# Side-chain swaps in an antibody Fv against a bacterial glutaredoxin domain-containing protein

Target sequence: MSKVTMYVKDGCPYCAAARKHFTEEGYEITEINVPKTPGAREKMLELSGGKSMVPVIVAEDGTVTVGFGGG

Starting Fv: VH: QVQLQESGAEVMKPGASVKISCKATGYVSKYSRNEWVKQRPGHGLEWIGEIYPSNGKTYYNEKFKGKATFTADTSSNTAYMQLSSLTSEDSAVYYCARWPHLNSYWGQGTTLTVSS VL: DIELTQSPATLSVTPGDSVSLSCRASQSVDDFLHWYQQKSHESPRLLIKYASRLGSGIPSRFSGSGSGTDFTLSINSVETEDFGMYFCQQSYDHTSTFGGGTKLEIK

Here is the predicted structure of the unmutated complex.
């Protein structure tokens, strides 16, 4: 089973699109709501290279994708 | 603790190409990005673009598409910018900057002079 | 591209004065706005990150405020070492941009 961790925020259309994509591809998704999770913003910024773009998607092998379908 | 060392000053003729290097020493996160910035004498800072060395992803200021090309070598922690078809408008100081975590580190600058 | 407009272009002051420099974005950048100082013949130096967070080793007389589109860099009691250029940068979008700069010079 493939796994991803997604750093997201409420009301983010690109986050919803990513969720749909990985669900349809059979991934196990762990979501981290950045505004609601202590320390998550600092971690998300580390992973994105300091950019605001959500979702930040981390694959099992450590590969990071910043944004989905447009940012 | 993180240091960025750029390659030395260059004097080039119009129409040539040049490749500027930016080597990072010290700890640099694999998720960091390397930015390239142009500054003509007496002018402000102009963002050229950036590369994420870990996956090779690049983003360019539209003004510099076709002019600048970024590459990176993760094994040596070195980023490169090639400038092609040089003109006098390319004469400037070129900075690299690394955004390794929540800080910004800058190279010392590479002076490029393009003259006939 | 997100345009950053800095004002004033030049600010002439006497050491000891307190000053504010403005940076305005053409659209919201949330708090992804950073301030740099550049002295003659030097690389830029990060002063303020994410609108209000002081950079490493930066004196507390520097402070930043704002979010969205309207940002301010404040220098409380300018010292002689503070004269130089000040730039804002947004890192909100994949295409980053710099403001045109404000020159802080001695009156």
């Amino acid at each position: 089973m493939s796994k991803v961790t997604m750093y997201v925020k409420d009301g983010c259309p690109y986050c919803a699109a990513a969720r749909k994509h990985f669900t349809e591809e059979g991934y196990e998704i762990t979501e981290i709501n950045v505004p609601k999770t202590p320390g998550a913003r600092e971690k998300m910024l580390e992973l994105s290279g300091g950019k605001s773009m959500v979702p930040v998607i981390v694959a099992e092998d450590g590969t990071v994708t910043v944004g989905f379908g447009g940012g | 603790q993180v240091q960025l060392q750029e390659s030395g000053a260059e004097v080039m003729k119009p129409g040539a190409s040049v490749k500027i290097s930016c080597k990072a020493t010290g700890y640099v996160s694999k998720y960091s990005r390397n930015e390239w910035v142009k500054q003509r004498p007496g002018h402000g800072l102009e963002w050229i673009g950036e590369i994420y060395p870990s996956n090779g992803k690049t983003y360019y200021n539209e003004k510099f598409k076709g002019k600048a090309t970024f590459t990176a070598d993760t094994s040596s922690n070195t980023a490169y910018m090639q400038l092609s078809s040089l003109t006098s408008e390319d004469s400037a100081v070129y900075y690299c900057a690394r955004w390794p975590h929540l800080n910004s580190y800058w190279g010392q600058g590479t002076t490029l002079t393009v003259s006939s | 591209d997100i345009e950053l407009t800095q004002s004033p272009a030049t600010l002439s002051v006497t050491p000891g004065d307190s000053v504010s420099l403005s940076c305005r974005a053409s659209q919201s950048v949330d708090d992804f706005l950073h301030w740099y100082q550049q002295k003659s013949h030097e690389s830029p130096r990060l002063l303020i990150k994410y609108a209000s967070r002081l950079g490493s080793g930066i004196p507390s007389r520097f402070s930043g405020s704002g979010s969205g589109t309207d940002f301010t860099l404040s220098i409380n009691s300018v010292e002689t070492e503070d004269f130089g250029m000040y730039f804002c940068q947004q890192s909100y979008d994949h295409t980053s941009t710099f403001g045109g700069g404000t020159k802080l010079e001695i009156k």

The target site comprised helical residues Arg41, Glu42 and Leu45 to Ser48, a loop from Gly49 to Met53, and a strand from Gly62 to Val66. Binder residues are labelled VH or VL, unlabelled residues are the target's, and numbering is sequential along each chain.

All structures and binding changes were computed, not measured in the laboratory. Each trial modified the incumbent, the best design so far.

## Trial 1

VL Phe32 to Thr was made in the starting Fv, which had no reliable pose to reveal contacts. The variant's predicted binding was far stronger, and it became the incumbent. VL Thr32 hydrogen-bonded to Ser52, suggesting that a small polar group suited this loop better than a bulky ring.

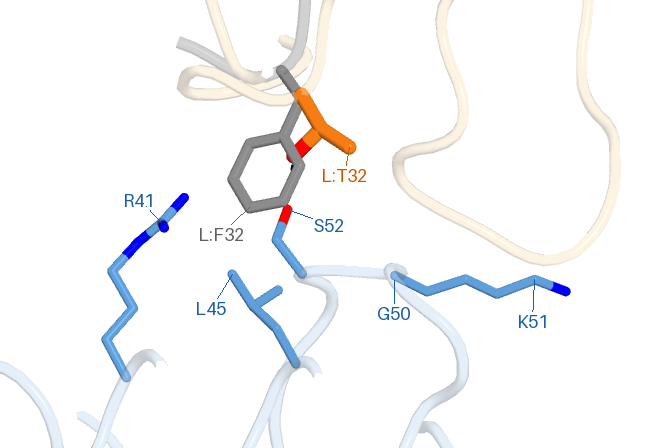
VL Phe32 (gray) to Thr (orange), with the target's Gly50, Lys51 and Ser52 in blue. Each close-up shows one of several predicted models, with close polar atoms joined by dashes; only those that persist from model to model count as bonds in the text.

## Trial 2

VH Tyr52 to Glu replaced a hydrogen-bond partner of the Ser48 backbone. The swap weakened the predicted association and was dropped. The glutamate made no lasting contact, perhaps because a carboxylate can neither donate a hydrogen bond nor offer much nonpolar surface.

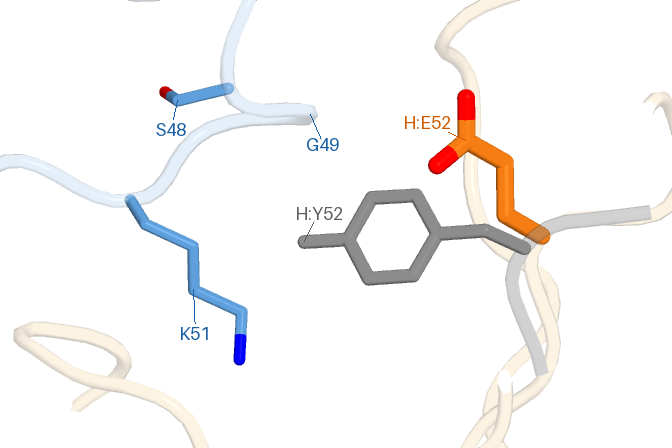
VH Tyr52 to Glu, near Ser48, Gly49 and Lys51.

## Trial 3

VH Pro100 to Asp accompanied VL Tyr92 to Ser and VL Asp93 to Ser. The proline had no steady contact, the tyrosine packed against Ser52 and Met53 with backbone hydrogen bonds, and VL Asp93 touched Met53.

This form was predicted to grip more tightly and became the incumbent. VH Asp100 and VL Ser92 only grazed the loop, but the VL Ser93 backbone bonded to Lys51, and VH His101 settled against Leu45 and Glu46. The swaps may jointly have reseated the binder.

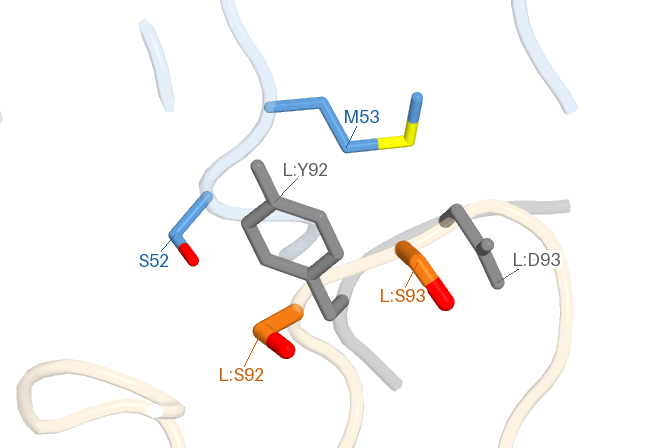
VL Tyr92 to Ser and VL Asp93 to Ser, beside Ser52 and Met53.

## Trial 4

VH Arg33 to Tyr was paired with VL Arg53 to Lys. The first arginine bonded to the Gly49 backbone and packed there and on Lys51, despite their like charges; the second salt-bridged Glu42.

The modelled complex appeared far less stable. VH Tyr33 kept only the packing, and VL Lys53 lost the bridge, so positive charge alone apparently could not replace arginine's reach and geometry.

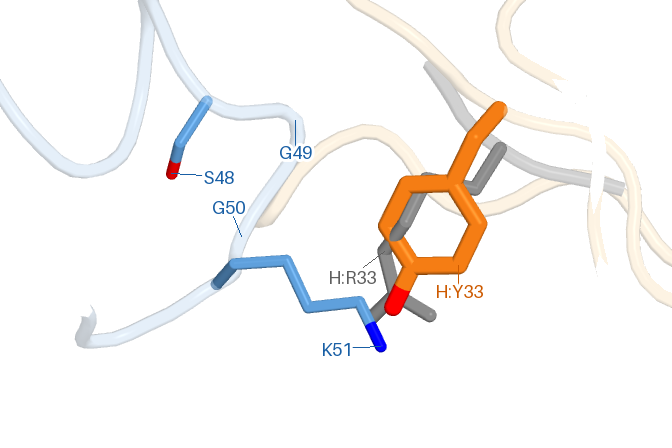
VH Arg33 to Tyr, near Gly49 and Lys51.

## Trial 5

The swaps were VH Tyr31 to Trp, VH Asn55 to Thr and VL Ser91 to Asp. The tyrosine lay against Glu46, Leu47 and Val64, the asparagine brushed Val64, and the serine skimmed Gly50 to Ser52.

The set fell far below the incumbent in predicted binding. VH Trp31 kept the same partners, VH Thr55 lost touch, and VL Asp91 salt-bridged Lys51. These contacts did not explain so large a loss.

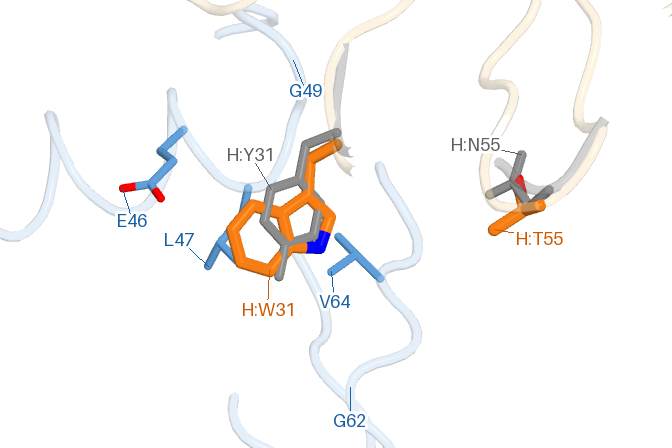
VH Tyr31 to Trp and VH Asn55 to Thr, near Glu46, Leu47 and Val64.

## Trial 6

VH Tyr52 to Ser, VL Arg53 to Ala and VL His94 to Thr shortened the partners of Ser48, Glu42 and the Met53 region, respectively. The histidine also reached Val66 and Gly71 and bonded through its backbone to Lys51.

Predicted binding was far weaker. The serine and alanine lost contact, and VL Thr94 kept only Lys51 and Met53. The shorter side chains probably could not span the gaps.

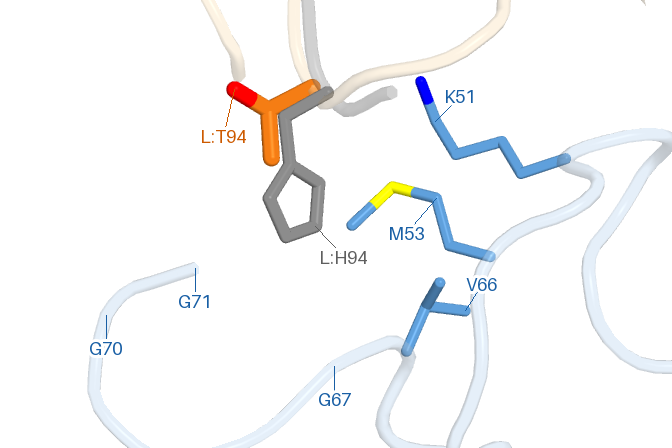
VL His94 to Thr, near Lys51, Met53, Val66 and Gly71.

## Trial 7

VH Arg33 to Asn and VL His94 to Thr altered the residues touching Gly49 and Lys51, and Lys51, Met53, Val66 and Gly71, respectively. The pair greatly weakened the predicted association. No dependable pose remained, possibly because both holds on the loop were shortened together.

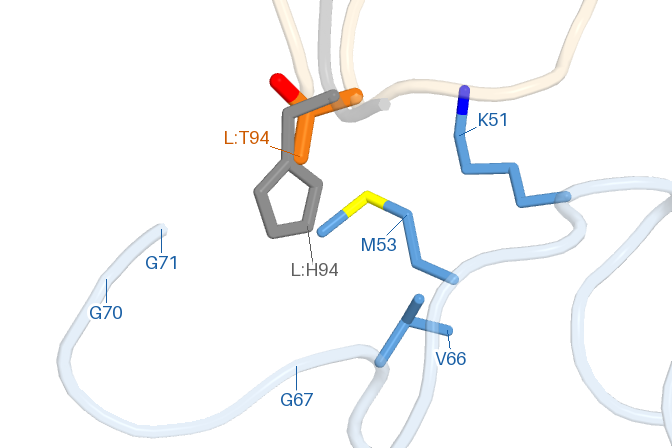
VL His94 to Thr, near Met53, Val66 and Gly71.

## Trial 8

VH Tyr31 to Asn, VH Glu50 to Tyr and VL Ser93 to His were combined. The tyrosine covered Glu46, Leu47 and Val64, while the glutamate's charge and the serine's backbone held Lys51.

The expected grip was far looser, and the pose became uncertain. Losing both aromatic packing and the lysine's countercharge was a plausible cause.

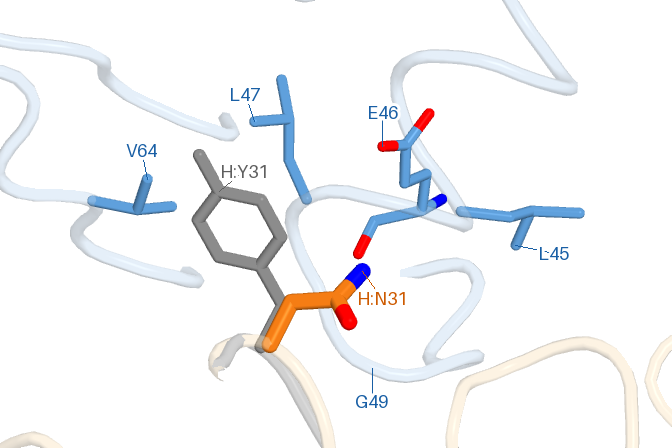
VH Tyr31 to Asn, laid onto the incumbent's pose near Glu46, Leu47 and Val64.

## Trial 9

VH Tyr31 to Ile, VH Glu50 to Gly and VL Arg53 to Gln replaced the ring beside Leu47 and the salt-bridge partners of Lys51 and Glu42. The modelled complex appeared far less stable, with no trustworthy pose. Neutral replacements could form neither bridge, which may have mattered, though no swap was isolated.

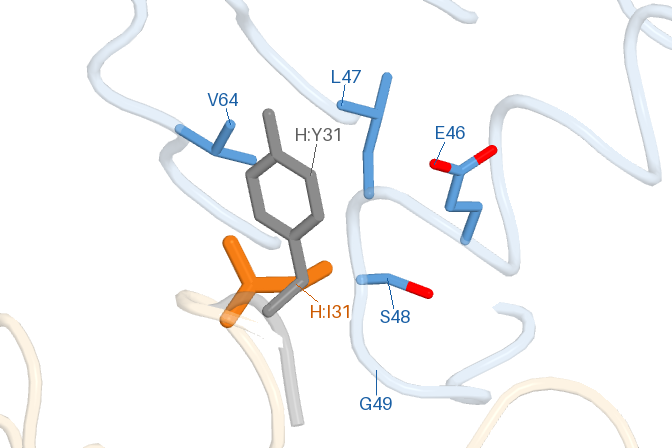
VH Tyr31 to Ile, overlaid on the incumbent's pose near Glu46, Leu47 and Val64.

## Trial 10

VH Tyr52 to Met came with VH Ser54 to Asn. The tyrosine packed on Ser48 and bonded to its backbone; the serine had no steady partner.

The pair outperformed the incumbent in predicted binding and replaced it. VH Met52 retained the packing, while VH Arg33 took up bonding to Ser48. VH Asn54 bonded to the Gly62 and Val64 backbones, and VH Asn55 to that of Val64. Amides suit exposed strand backbone, which probably helped, though neither swap was tested alone.

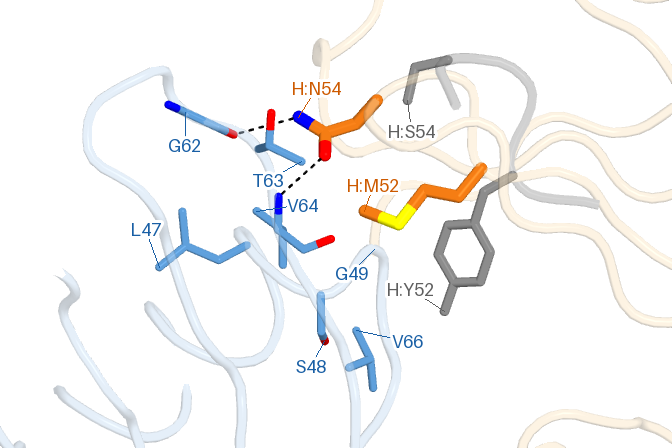
VH Tyr52 to Met and VH Ser54 to Asn, near Ser48, Gly62 and Val64.

## Trial 11

VH Ser32 to Gly and VL Ser91 to Gly removed one side chain without steady contact and another that grazed Lys51. Predicted binding was weaker than the incumbent's. VH Tyr31 gained a backbone bond to Gly49, but the bonds from VH Arg33 to Ser48 and VH His101 to Glu42 disappeared. Added flexibility may have shifted the loops.

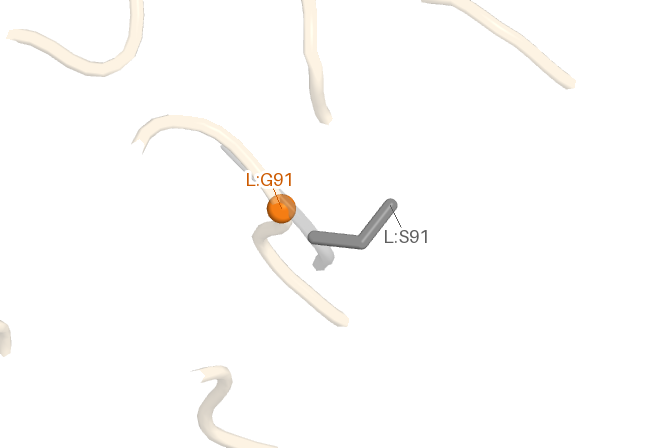
VL Ser91 to Gly, with no target residue close enough to draw.

## Trial 12

VL Ser92 to Phe and VL Ser93 to Asp changed a light contact with Met53 and a backbone partner of Lys51. The swaps greatly weakened the predicted association. VL Phe92 packed and backbone-bonded with Ser52 and Met53, and VL Asp93 touched Met53, but VH Met52 lost its Ser48 packing and VH Asn54 its strand bonds. Local gains apparently pulled VH out of position.

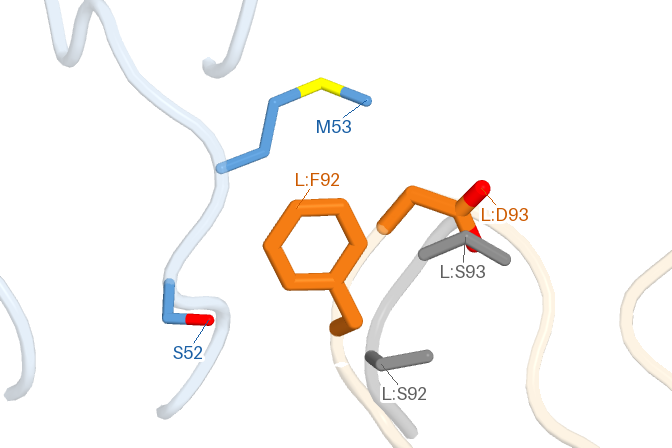
VL Ser92 to Phe and VL Ser93 to Asp, beside Ser52 and Met53.

## Trial 13

VH Val28 to Thr altered a residue with no steady target contact. This form was predicted to grip less tightly. The threonine also made no contact, but VH Tyr31 again gained the Gly49 bond while VH His101 lost its bond to Glu42, suggesting an indirect effect.

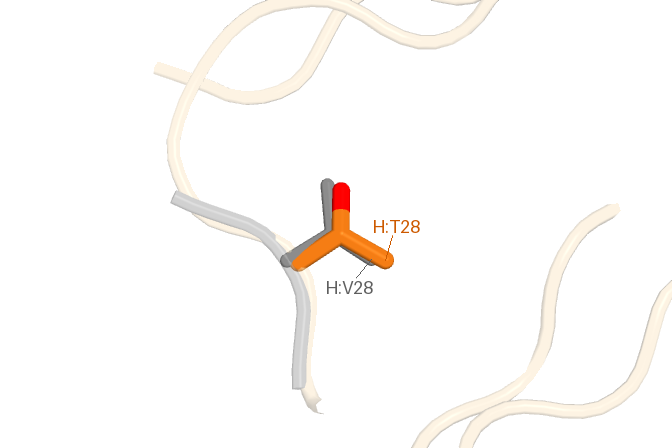
VH Val28 to Thr, with no target residue within drawing range.

## Trial 14

The swaps were VH Glu50 to Ile, VL Tyr50 to Arg and VL Ser93 to Gly. The glutamate and serine held Lys51; the tyrosine rested on Leu45 and bonded to the Gly50 backbone.

The modelled complex appeared far less stable and had no reliable pose. Removing an acid and adding a base probably suited poorly a surface bearing Arg41 and Lys51.

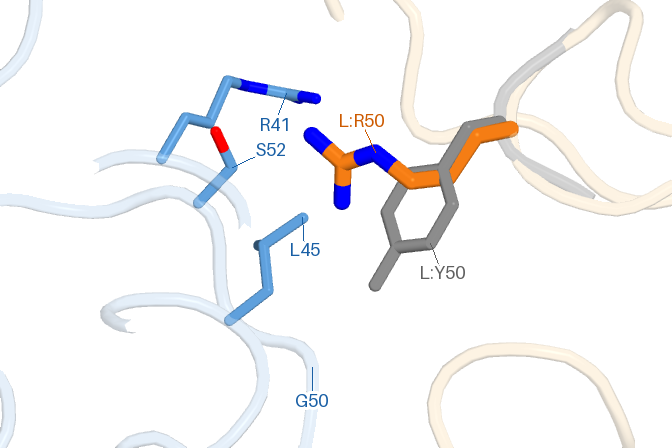
VL Tyr50 to Arg, laid onto the incumbent's pose near Arg41, Leu45 and Gly50.

## Trial 15

VL Ser91 to Gly was paired with VL Thr95 to Leu. The serine brushed Lys51, and the threonine had no steady contact. The pair roughly matched the incumbent in predicted binding and was not kept. Both positions stayed peripheral. This hinted, without proof, that VH Ser32 to Gly had driven the loss in trial 11.

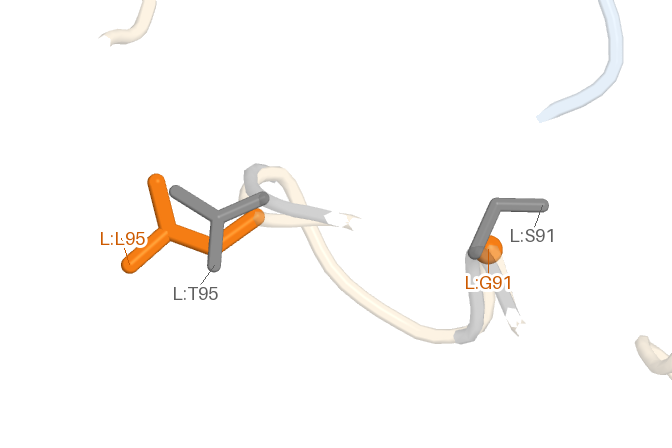
VL Ser91 to Gly and VL Thr95 to Leu, with no target residue near enough to show.

## Trial 16

VL Ser93 to Thr and VL His94 to Pro changed the backbone partner of Lys51 and the ring against Met53 and Val66. Predicted binding was far weaker. VL Pro94 contacted Lys51 and Met53 but not Val66, and VH Asn54 lost its packing on Val64. Proline's rigidity may have reshaped the loop.

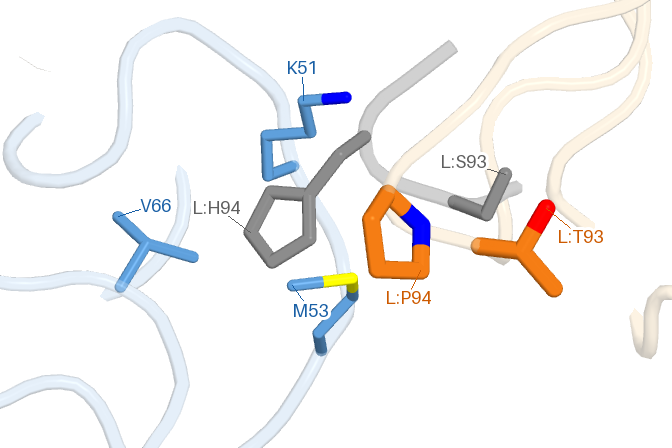
VL Ser93 to Thr and VL His94 to Pro, near Lys51, Met53 and Val66.

## What the predictions favored

The best design came from trial 10 and was predicted to bind far better than the start. It carried VH Met52, Asn54 and Asp100, with VL Thr32, Ser92 and Ser93.

Final Fv: VH: QVQLQESGAEVMKPGASVKISCKATGYVSKYSRNEWVKQRPGHGLEWIGEIMPNNGKTYYNEKFKGKATFTADTSSNTAYMQLSSLTSEDSAVYYCARWDHLNSYWGQGTTLTVSS VL: DIELTQSPATLSVTPGDSVSLSCRASQSVDDTLHWYQQKSHESPRLLIKYASRLGSGIPSRFSGSGSGTDFTLSINSVETEDFGMYFCQQSSSHTSTFGGGTKLEIK

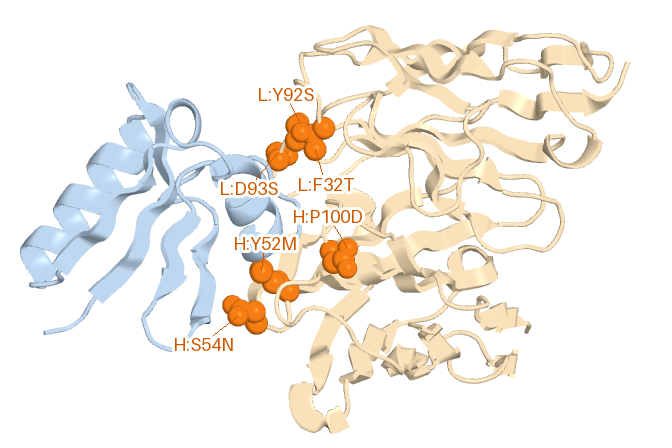
The final complex, with the target pale blue, the binder pale orange and side chains changed from the start as orange spheres.

The predictions favored complementary charges: VH Glu50 for Lys51, VL Arg53 for Glu42 and VL Asp31 for Arg41. They favored hydrogen-bond donors facing exposed backbone, with VH Arg33 at Ser48 and Gly49, and VH Asn54 and Asn55 along the strand. Rings supplied much of the packing: VH Tyr31 on Leu47 and Val64, VH His101 and VL Tyr50 on Leu45, and VL His94 on Met53 and Val66. VH Met52 covered Ser48, and small polar residues suited VL 32, 92 and 93.

The predictions disfavored an acid at VH 52, threonine at VH 28, and combinations that removed salt bridges, replaced VL His94 or returned bulk to VL 92 and 93. Because most swaps came in groups, these individual preferences remained inferences.